# Design review: a helical minibinder against a RelE/StbE toxin

The site on this target, a bacterial mRNA interferase toxin of the RelE/StbE family, is crowded with charge. Its strands and loops present lysines and arginines, mixed with a few acids and hydrophobic side chains. A binder has to cover that surface while compensating the charged groups for the water they lose.

Target sequence: MERYSLEFTKSVRKDLKKIGKRDASRILKAIDRLEANPCPASCKKLTDRELYRIRVGNYRVVYEIFDRRLVIMIVKVGDRRDVYR

Starting design, a 94-residue minibinder: NEYERIILEIIKIMYEEIEEMFEEADKLPPRERLKKLRKLLSAARKLYEILREMAEETKDEEILEEIRELKEEVIELITMISERIEDVEEELSQ

The structures here are modeled, so read every effect on binding as a prediction.

The binder meets the site with helices 2 and 3. Helix 2 lies along the target loop around Thr47 and Arg49, while helix 3 crosses the strands and reaches toward target Arg80 and Tyr84. Every substitution is in the binder, and each mutant is compared with its parent, the best design up to that point.

## 1. Tyr48 to Leu

The thing to know about Tyr48 to Leu is that it greatly weakens the predicted interaction. In the parent, this helix 2 tyrosine rests against target Thr47, Leu51 and Glu64 and hydrogen-bonds to Glu64. Leucine is hydrophobic too, but lacks the ring and hydroxyl. The mutant cannot be placed reliably on the target, suggesting that hydrophobicity alone is insufficient.

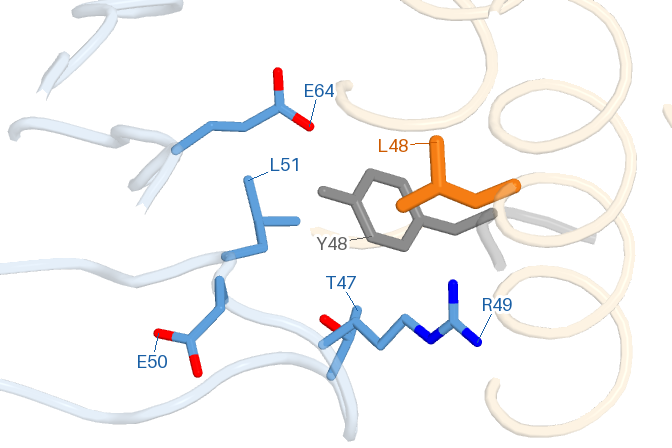
Tyr48 to Leu, with the old side chain in gray, the new one in orange and target Thr47, Arg49, Glu50, Leu51 and Glu64 in blue. Here and below, any dashes link polar atoms that lie close in one sampled model; a bond that most other predictions lack is treated as absent in the text.

## 2. Glu76 to Asp

Here's what Glu76 to Asp does to this binder: it raises predicted affinity. The helix 3 glutamate only grazes target Lys76 and Val83, whereas aspartate settles against that lysine and forms a salt bridge. The charge is the same, so the shorter side chain probably positions it better. This mutant becomes the parent.

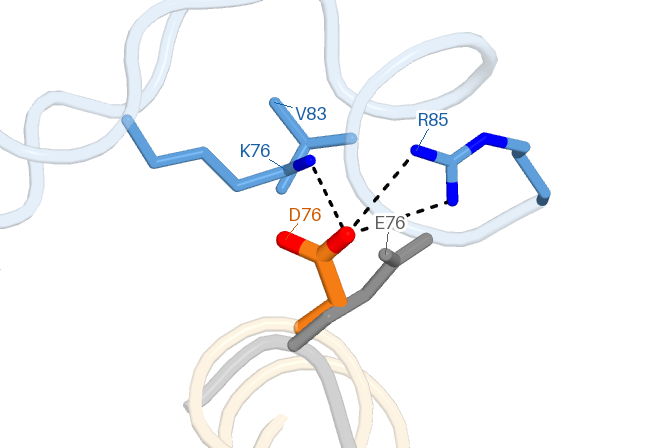
Glu76 to Asp beside target Lys76, Val83 and Arg85.

## 3. Tyr48 to His

Tyr48 to His leaves the design a much weaker binder in the model. No dependable binding arrangement emerges. Histidine offers a ring and can donate a hydrogen bond, but it is smaller and more polar than tyrosine. Together with the leucine result, this suggests the position needs both to cover target Leu51 and to reach target Glu64.

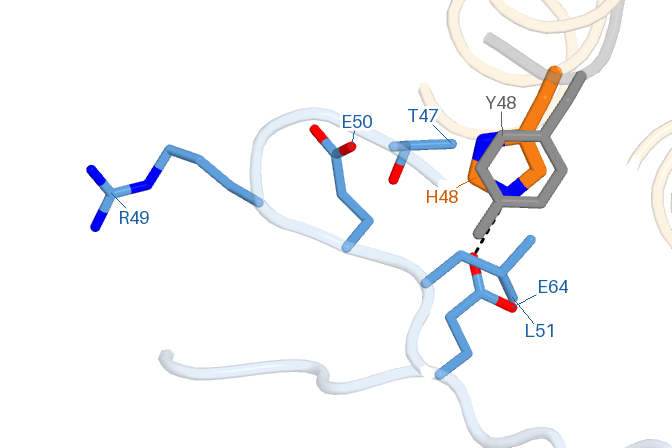
Tyr48 to His beside target Thr47, Leu51 and Glu64.

## 4. Glu83 to Thr

The thing to know about Glu83 to Thr is that it sharply weakens the computed interaction. From helix 3, the parent's glutamate forms salt bridges with target Arg53, Arg55 and Arg60 and leans on target Tyr84. Threonine has neither the charge nor the reach to serve that arginine cluster, which may be why the mutant's placement is uncertain.

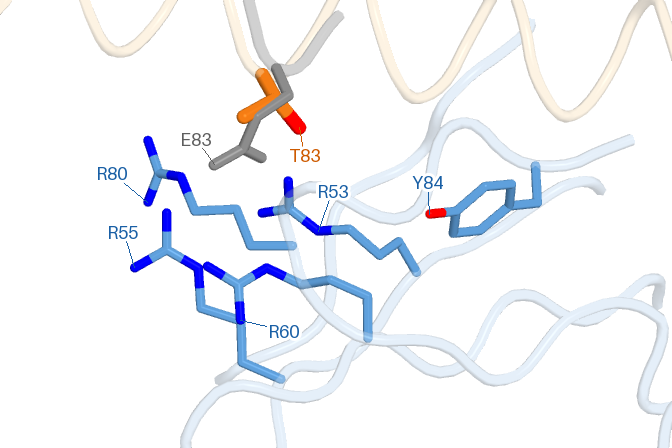
Glu83 to Thr among target Arg53, Arg55, Arg60 and Tyr84.

## 5. Ile75 to Arg and Glu86 to Ser

Together, Ile75 to Arg and Glu86 to Ser lower predicted affinity drastically. Both sit in helix 3, where Ile75 covers target Leu51 and Val75, and Glu86 pairs with target Lys44, Arg53 and Arg55. The mutant, which yields no trustworthy complex, puts a charge on a hydrophobic patch and removes one from a basic patch. Either substitution could be responsible.

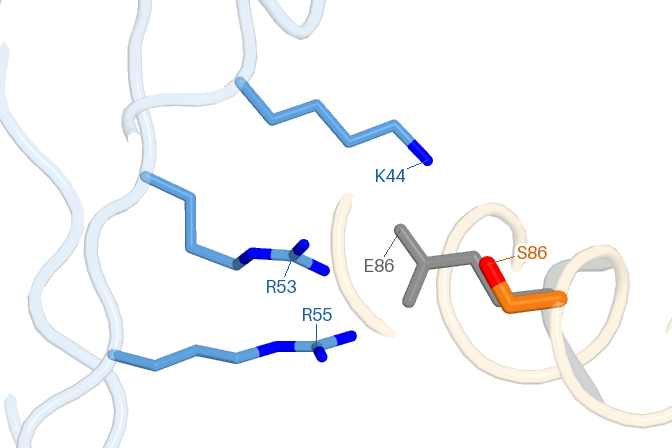
Glu86 to Ser near target Lys44, Arg53 and Arg55, with the mutant laid onto the parent's pose.

## 6. Glu83 to Asp

Glu83 to Asp leaves the design a weaker binder by prediction. Aspartate keeps the salt bridges to target Arg53 and Arg60 but loses target Arg55 and Tyr84, and binder Glu49 also loses its contacts with target Arg49. The penalty is milder than with threonine, suggesting that charge does much of the work and glutamate's length adds the rest.

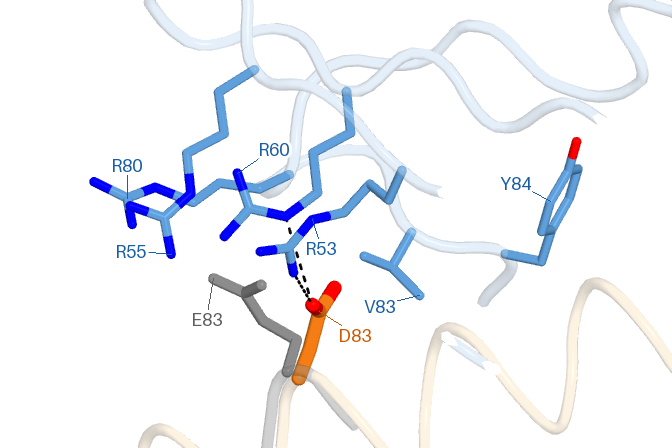
Glu83 to Asp among target Arg53, Arg55, Arg60 and Tyr84.

## 7. Glu53 to Pro

The thing to know about Glu53 to Pro is that it leaves the modeled interaction about as strong as before. Neither residue holds a steady contact from this helix 2 position. Nearby contacts trade places: binder Glu56 and Ile78 gain packing while binder Arg45 and Glu49 lose some. Proline usually strains a helix, and the contacts do not explain its tolerance here. The parent stays.

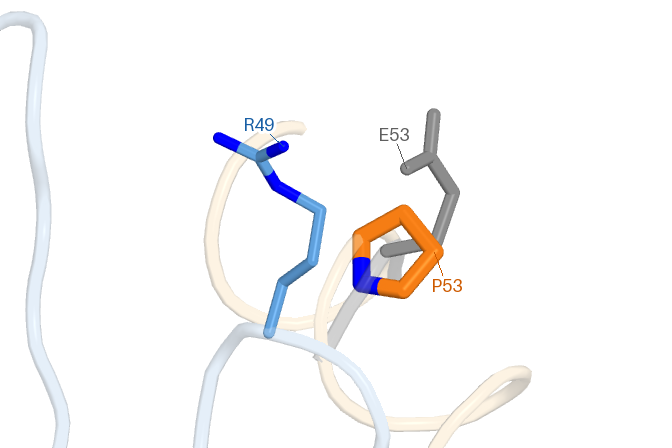
Glu53 to Pro near target Arg49.

## 8. Glu73 to Lys and Glu90 to Ala

Here's what Glu73 to Lys with Glu90 to Ala does: it keeps predicted affinity roughly unchanged. Neither helix 3 position engages the target before or after, although binder Glu72 loses a hydrogen bond to target Ser11. Even against this basic site, acids outside the interface seem expendable. Neither substitution is kept from this mutant.

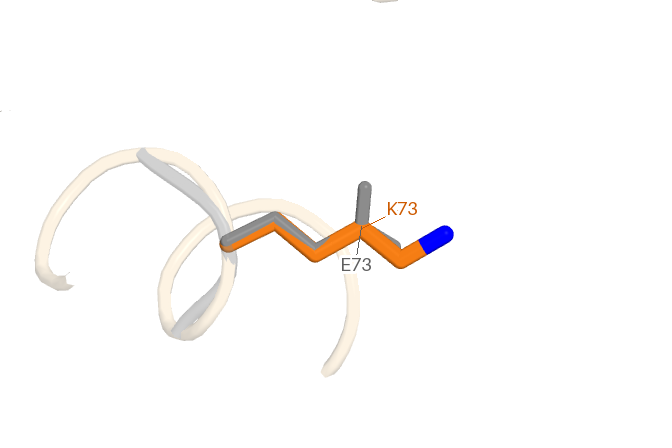
Glu73 to Lys, with no target residue close enough to be drawn.

## 9. Arg52 to Ala

Arg52 to Ala leaves the design an about equally good binder in the model. The helix 2 arginine forms a salt bridge with target Glu64, hydrogen-bonds to the backbone of target Glu50 and Ile65, and lies against target Arg49 and Phe66. Alanine retains only the packing against Arg49. Relief from having two arginines close together may offset the losses. The parent keeps Arg52.

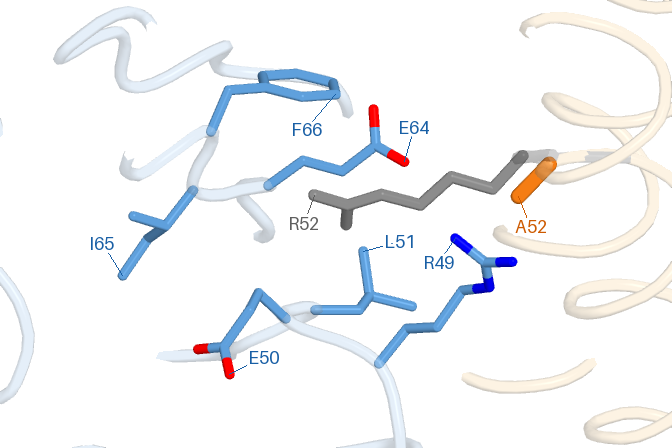
Arg52 to Ala beside target Arg49, Glu50, Glu64, Ile65 and Phe66.

## 10. Arg52 to Glu

The thing to know about Arg52 to Glu is that it severely weakens the predicted interaction. The model finds no convincing placement for it. Since alanine is tolerated, losing the arginine is an unlikely explanation. More plausibly, the new carboxylate is repelled by target Glu64 and the backbone carbonyls that accepted arginine's hydrogen bonds.

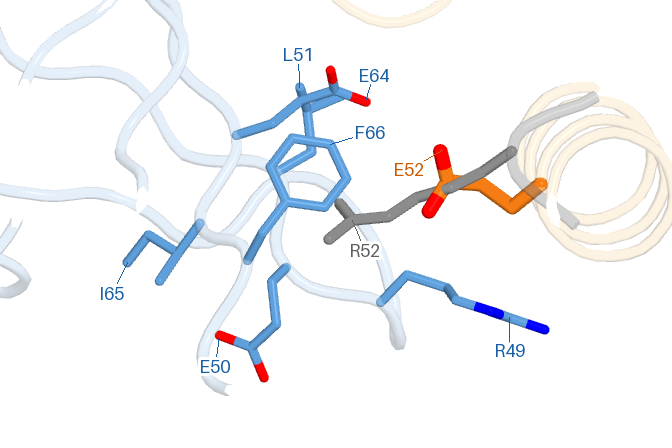
Arg52 to Glu beside target Arg49, Glu50, Glu64 and Ile65.

## 11. Glu56 to Ala

Here's what Glu56 to Ala does to this binder: it lowers computed affinity. The helix 2 glutamate forms a salt bridge with target Arg49, which alanine cannot replace, and binder Glu49 loses its hold on the same arginine. A new salt bridge between binder Arg52 and target Glu50 apparently fails to compensate. Target Arg49 seems to favor acidic neighbors.

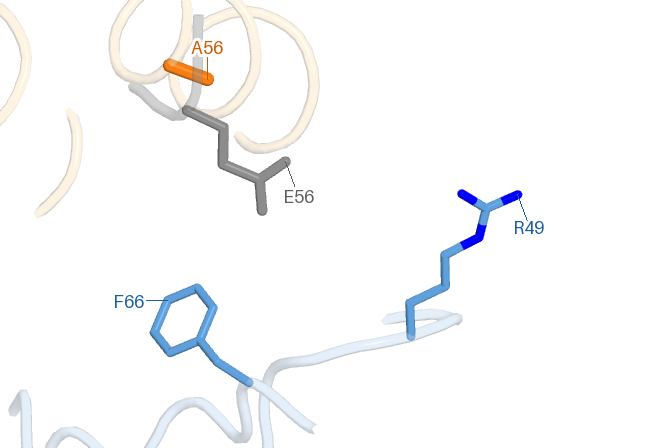
Glu56 to Ala near target Arg49 and Phe66.

## 12. Ile75 to Leu

Ile75 to Leu leaves the design a far weaker predicted binder. The parent's isoleucine fits against target Leu51 and Val75. Leucine has the same size and similar hydrophobicity but branches one carbon farther out, and the mutant has no well-defined position on the target. The patch appears to select for shape.

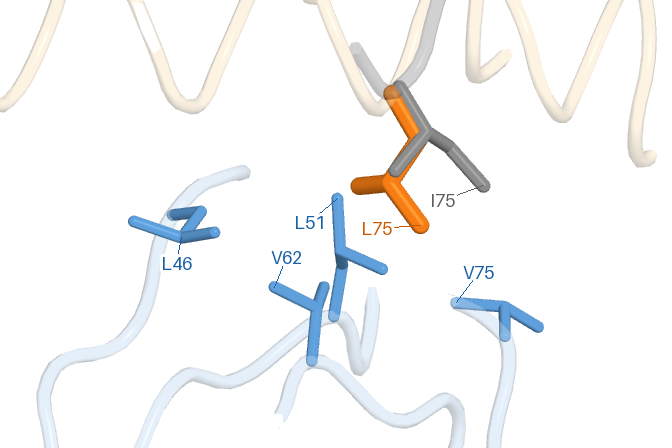
Ile75 to Leu near target Leu46, Leu51, Val62 and Val75, with the mutant laid onto the parent's pose.

## 13. Glu53 to Asp

The thing to know about Glu53 to Asp is that it strengthens the predicted interaction. Glutamate has no lasting partner here, but aspartate forms a salt bridge with target Arg49. That seems to outweigh the loss of hydrogen bonds from binder Glu49 and Glu72, and the closer approach of binder Glu49 to the like-charged target Asp48. This mutant becomes the parent.

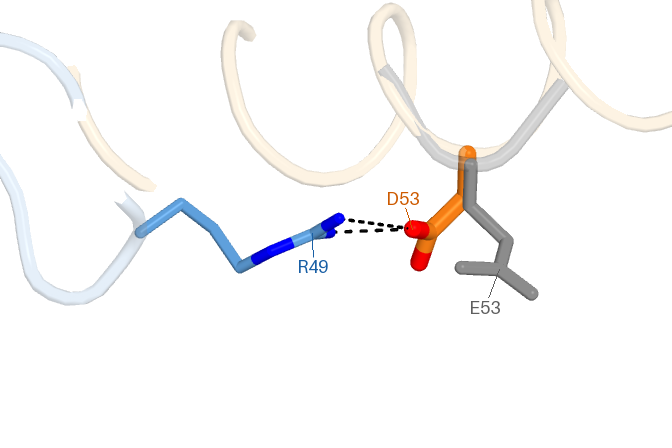
Glu53 to Asp beside target Arg49.

## 14. Leu41 to Tyr

Leu41 to Tyr keeps modeled affinity essentially where it was. The helix 2 leucine makes no persistent contact, while tyrosine hydrogen-bonds to the backbone of target Leu46. Binder Arg45 also gains a salt bridge to target Asp48. Such bonds at the rim may only replace bonds to water. The substitution is not carried forward.

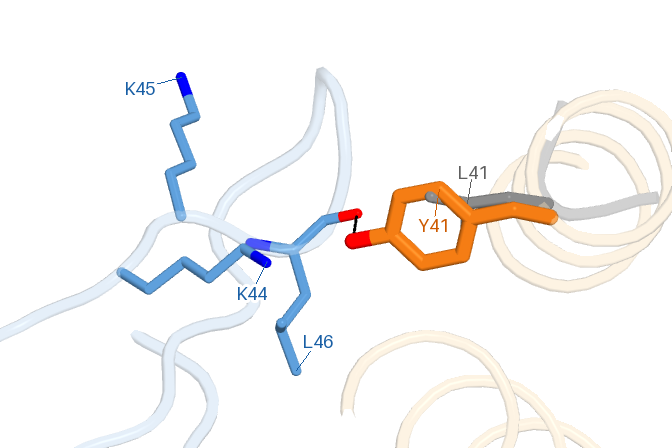
Leu41 to Tyr near target Lys44, Lys45 and Leu46.

## 15. Asp53 to Gln

Asp53 to Gln leaves the design a weaker binder in the prediction. The neutral amide gives up the salt bridge to target Arg49 and finds no other partner, while binder Glu56 comes close to the like-charged target Glu50. Glutamate, proline and glutamine all fail to engage the target here, which suggests that the benefit requires a short, acidic side chain.

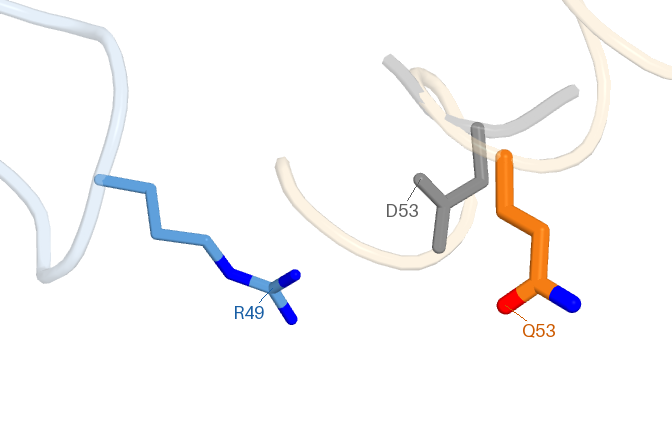
Asp53 to Gln near target Arg49.

## 16. Glu73 to Lys and Ser82 to Thr

The thing to know about Glu73 to Lys with Ser82 to Thr is that the pair strengthens the computed interaction. Position 73 remains out of contact. Farther along helix 3, serine's hydrogen bond to target Lys44 gives way to threonine packing against target Lys44 and Leu46, and binder Glu72 regains its bond to target Ser11. The added methyl group is a plausible cause, but neither substitution is tested alone. Both pass into the new parent.

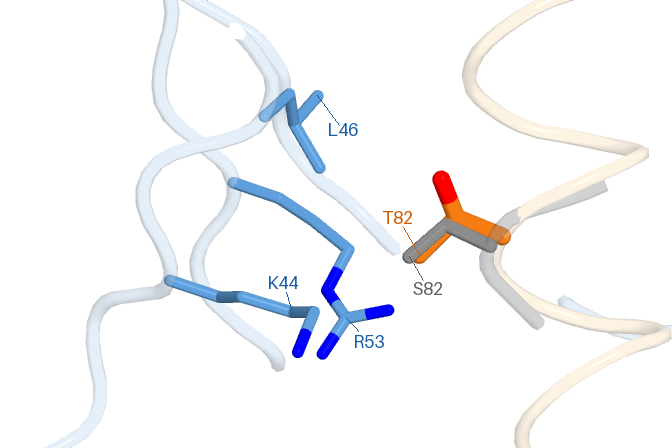
Ser82 to Thr beside target Lys44, Leu46 and Arg53.

## 17. Glu86 to Arg

Here's what Glu86 to Arg does to this binder: it lowers predicted affinity steeply. The parent's glutamate forms salt bridges with target Lys44, Arg53 and Arg55. Arginine would bring another positive charge into that cluster, and repulsion probably explains why the complex can no longer be modeled with confidence.

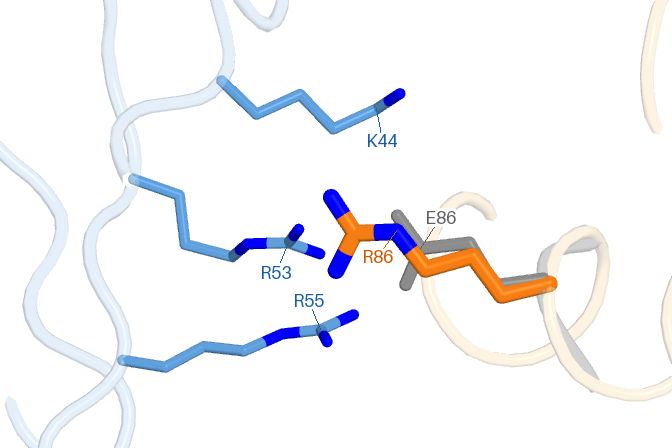
Glu86 to Arg near target Lys44, Arg53 and Arg55, with the mutant laid onto the parent's pose.

## 18. Arg45 to Gln and Thr82 to Asp

Arg45 to Gln with Thr82 to Asp leaves the design a much weaker predicted binder. In helix 2, glutamine keeps the hydrogen bond to the backbone of target Leu46 but loses the packing against target Thr47. Aspartate trades packing against target Lys44 for a salt bridge and still touches Leu46. Binder Arg52 also loses its salt bridge to target Glu64. Holding a charge against a leucine may be costly, but the two substitutions cannot be judged separately.

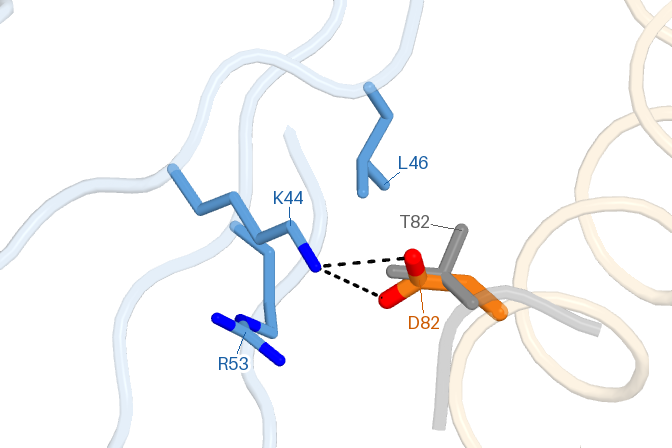
Thr82 to Asp beside target Lys44, Leu46 and Arg53.

## 19. Ile75 to Trp

The thing to know about Ile75 to Trp is that it greatly weakens the modeled interaction. No reliable complex results. The indole is probably too bulky for the space that isoleucine occupies against target Leu51 and Val75. As with leucine, hydrophobicity does not seem to make up for a different shape.

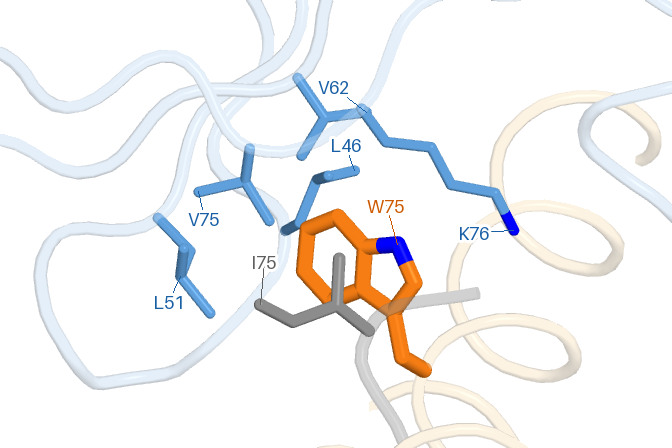
Ile75 to Trp near target Leu46, Leu51, Val62, Val75 and Lys76.

## The resulting design

The best design is mutant 16, which carries Glu53 to Asp, Glu73 to Lys, Glu76 to Asp and Ser82 to Thr. It is predicted to bind far better than the starting design, and its interface is modeled with confidence.

Final sequence: NEYERIILEIIKIMYEEIEEMFEEADKLPPRERLKKLRKLLSAARKLYEILRDMAEETKDEEILEEIRELKEKVIDLITMITERIEDVEEELSQ

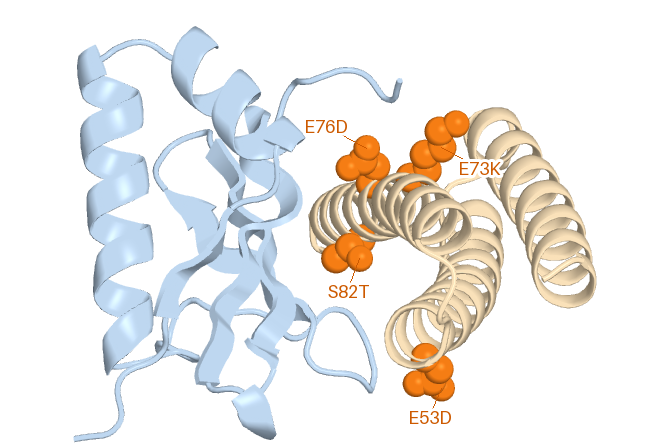
The final complex, with the target in pale blue, the binder in pale orange and side chains that differ from the start as orange spheres.

## What this target wants

The predictions favor two closely fitted anchors on the binder: Tyr48, which covers target Leu51 and hydrogen-bonds to target Glu64, and Ile75, against target Leu51 and Val75. Every replacement tried at either position fares much worse in the model, even leucine for isoleucine.

They also favor acids of the right length facing the target's basic residues. Glutamates at binder positions 83 and 86 serve the cluster of target Lys44, Arg53, Arg55 and Arg60. Aspartate is preferred at binder position 53, facing target Arg49, and at 76, facing target Lys76. Binder Glu56 is worth keeping over alanine, although its salt bridge does not persist in the final model. Threonine suits position 82, against target Lys44 and Leu46, with the caveat that it arrived alongside Lys73.

The predictions argue against an acid at binder position 52, a positive charge at 86, a shorter side chain at 83, and the combination of Gln45 with Asp82. Positions 41, 73 and 90 look more permissive. Extra contacts alone do not ensure better predicted binding here, so each side chain should be judged by how its charge, reach and shape match the patch it faces.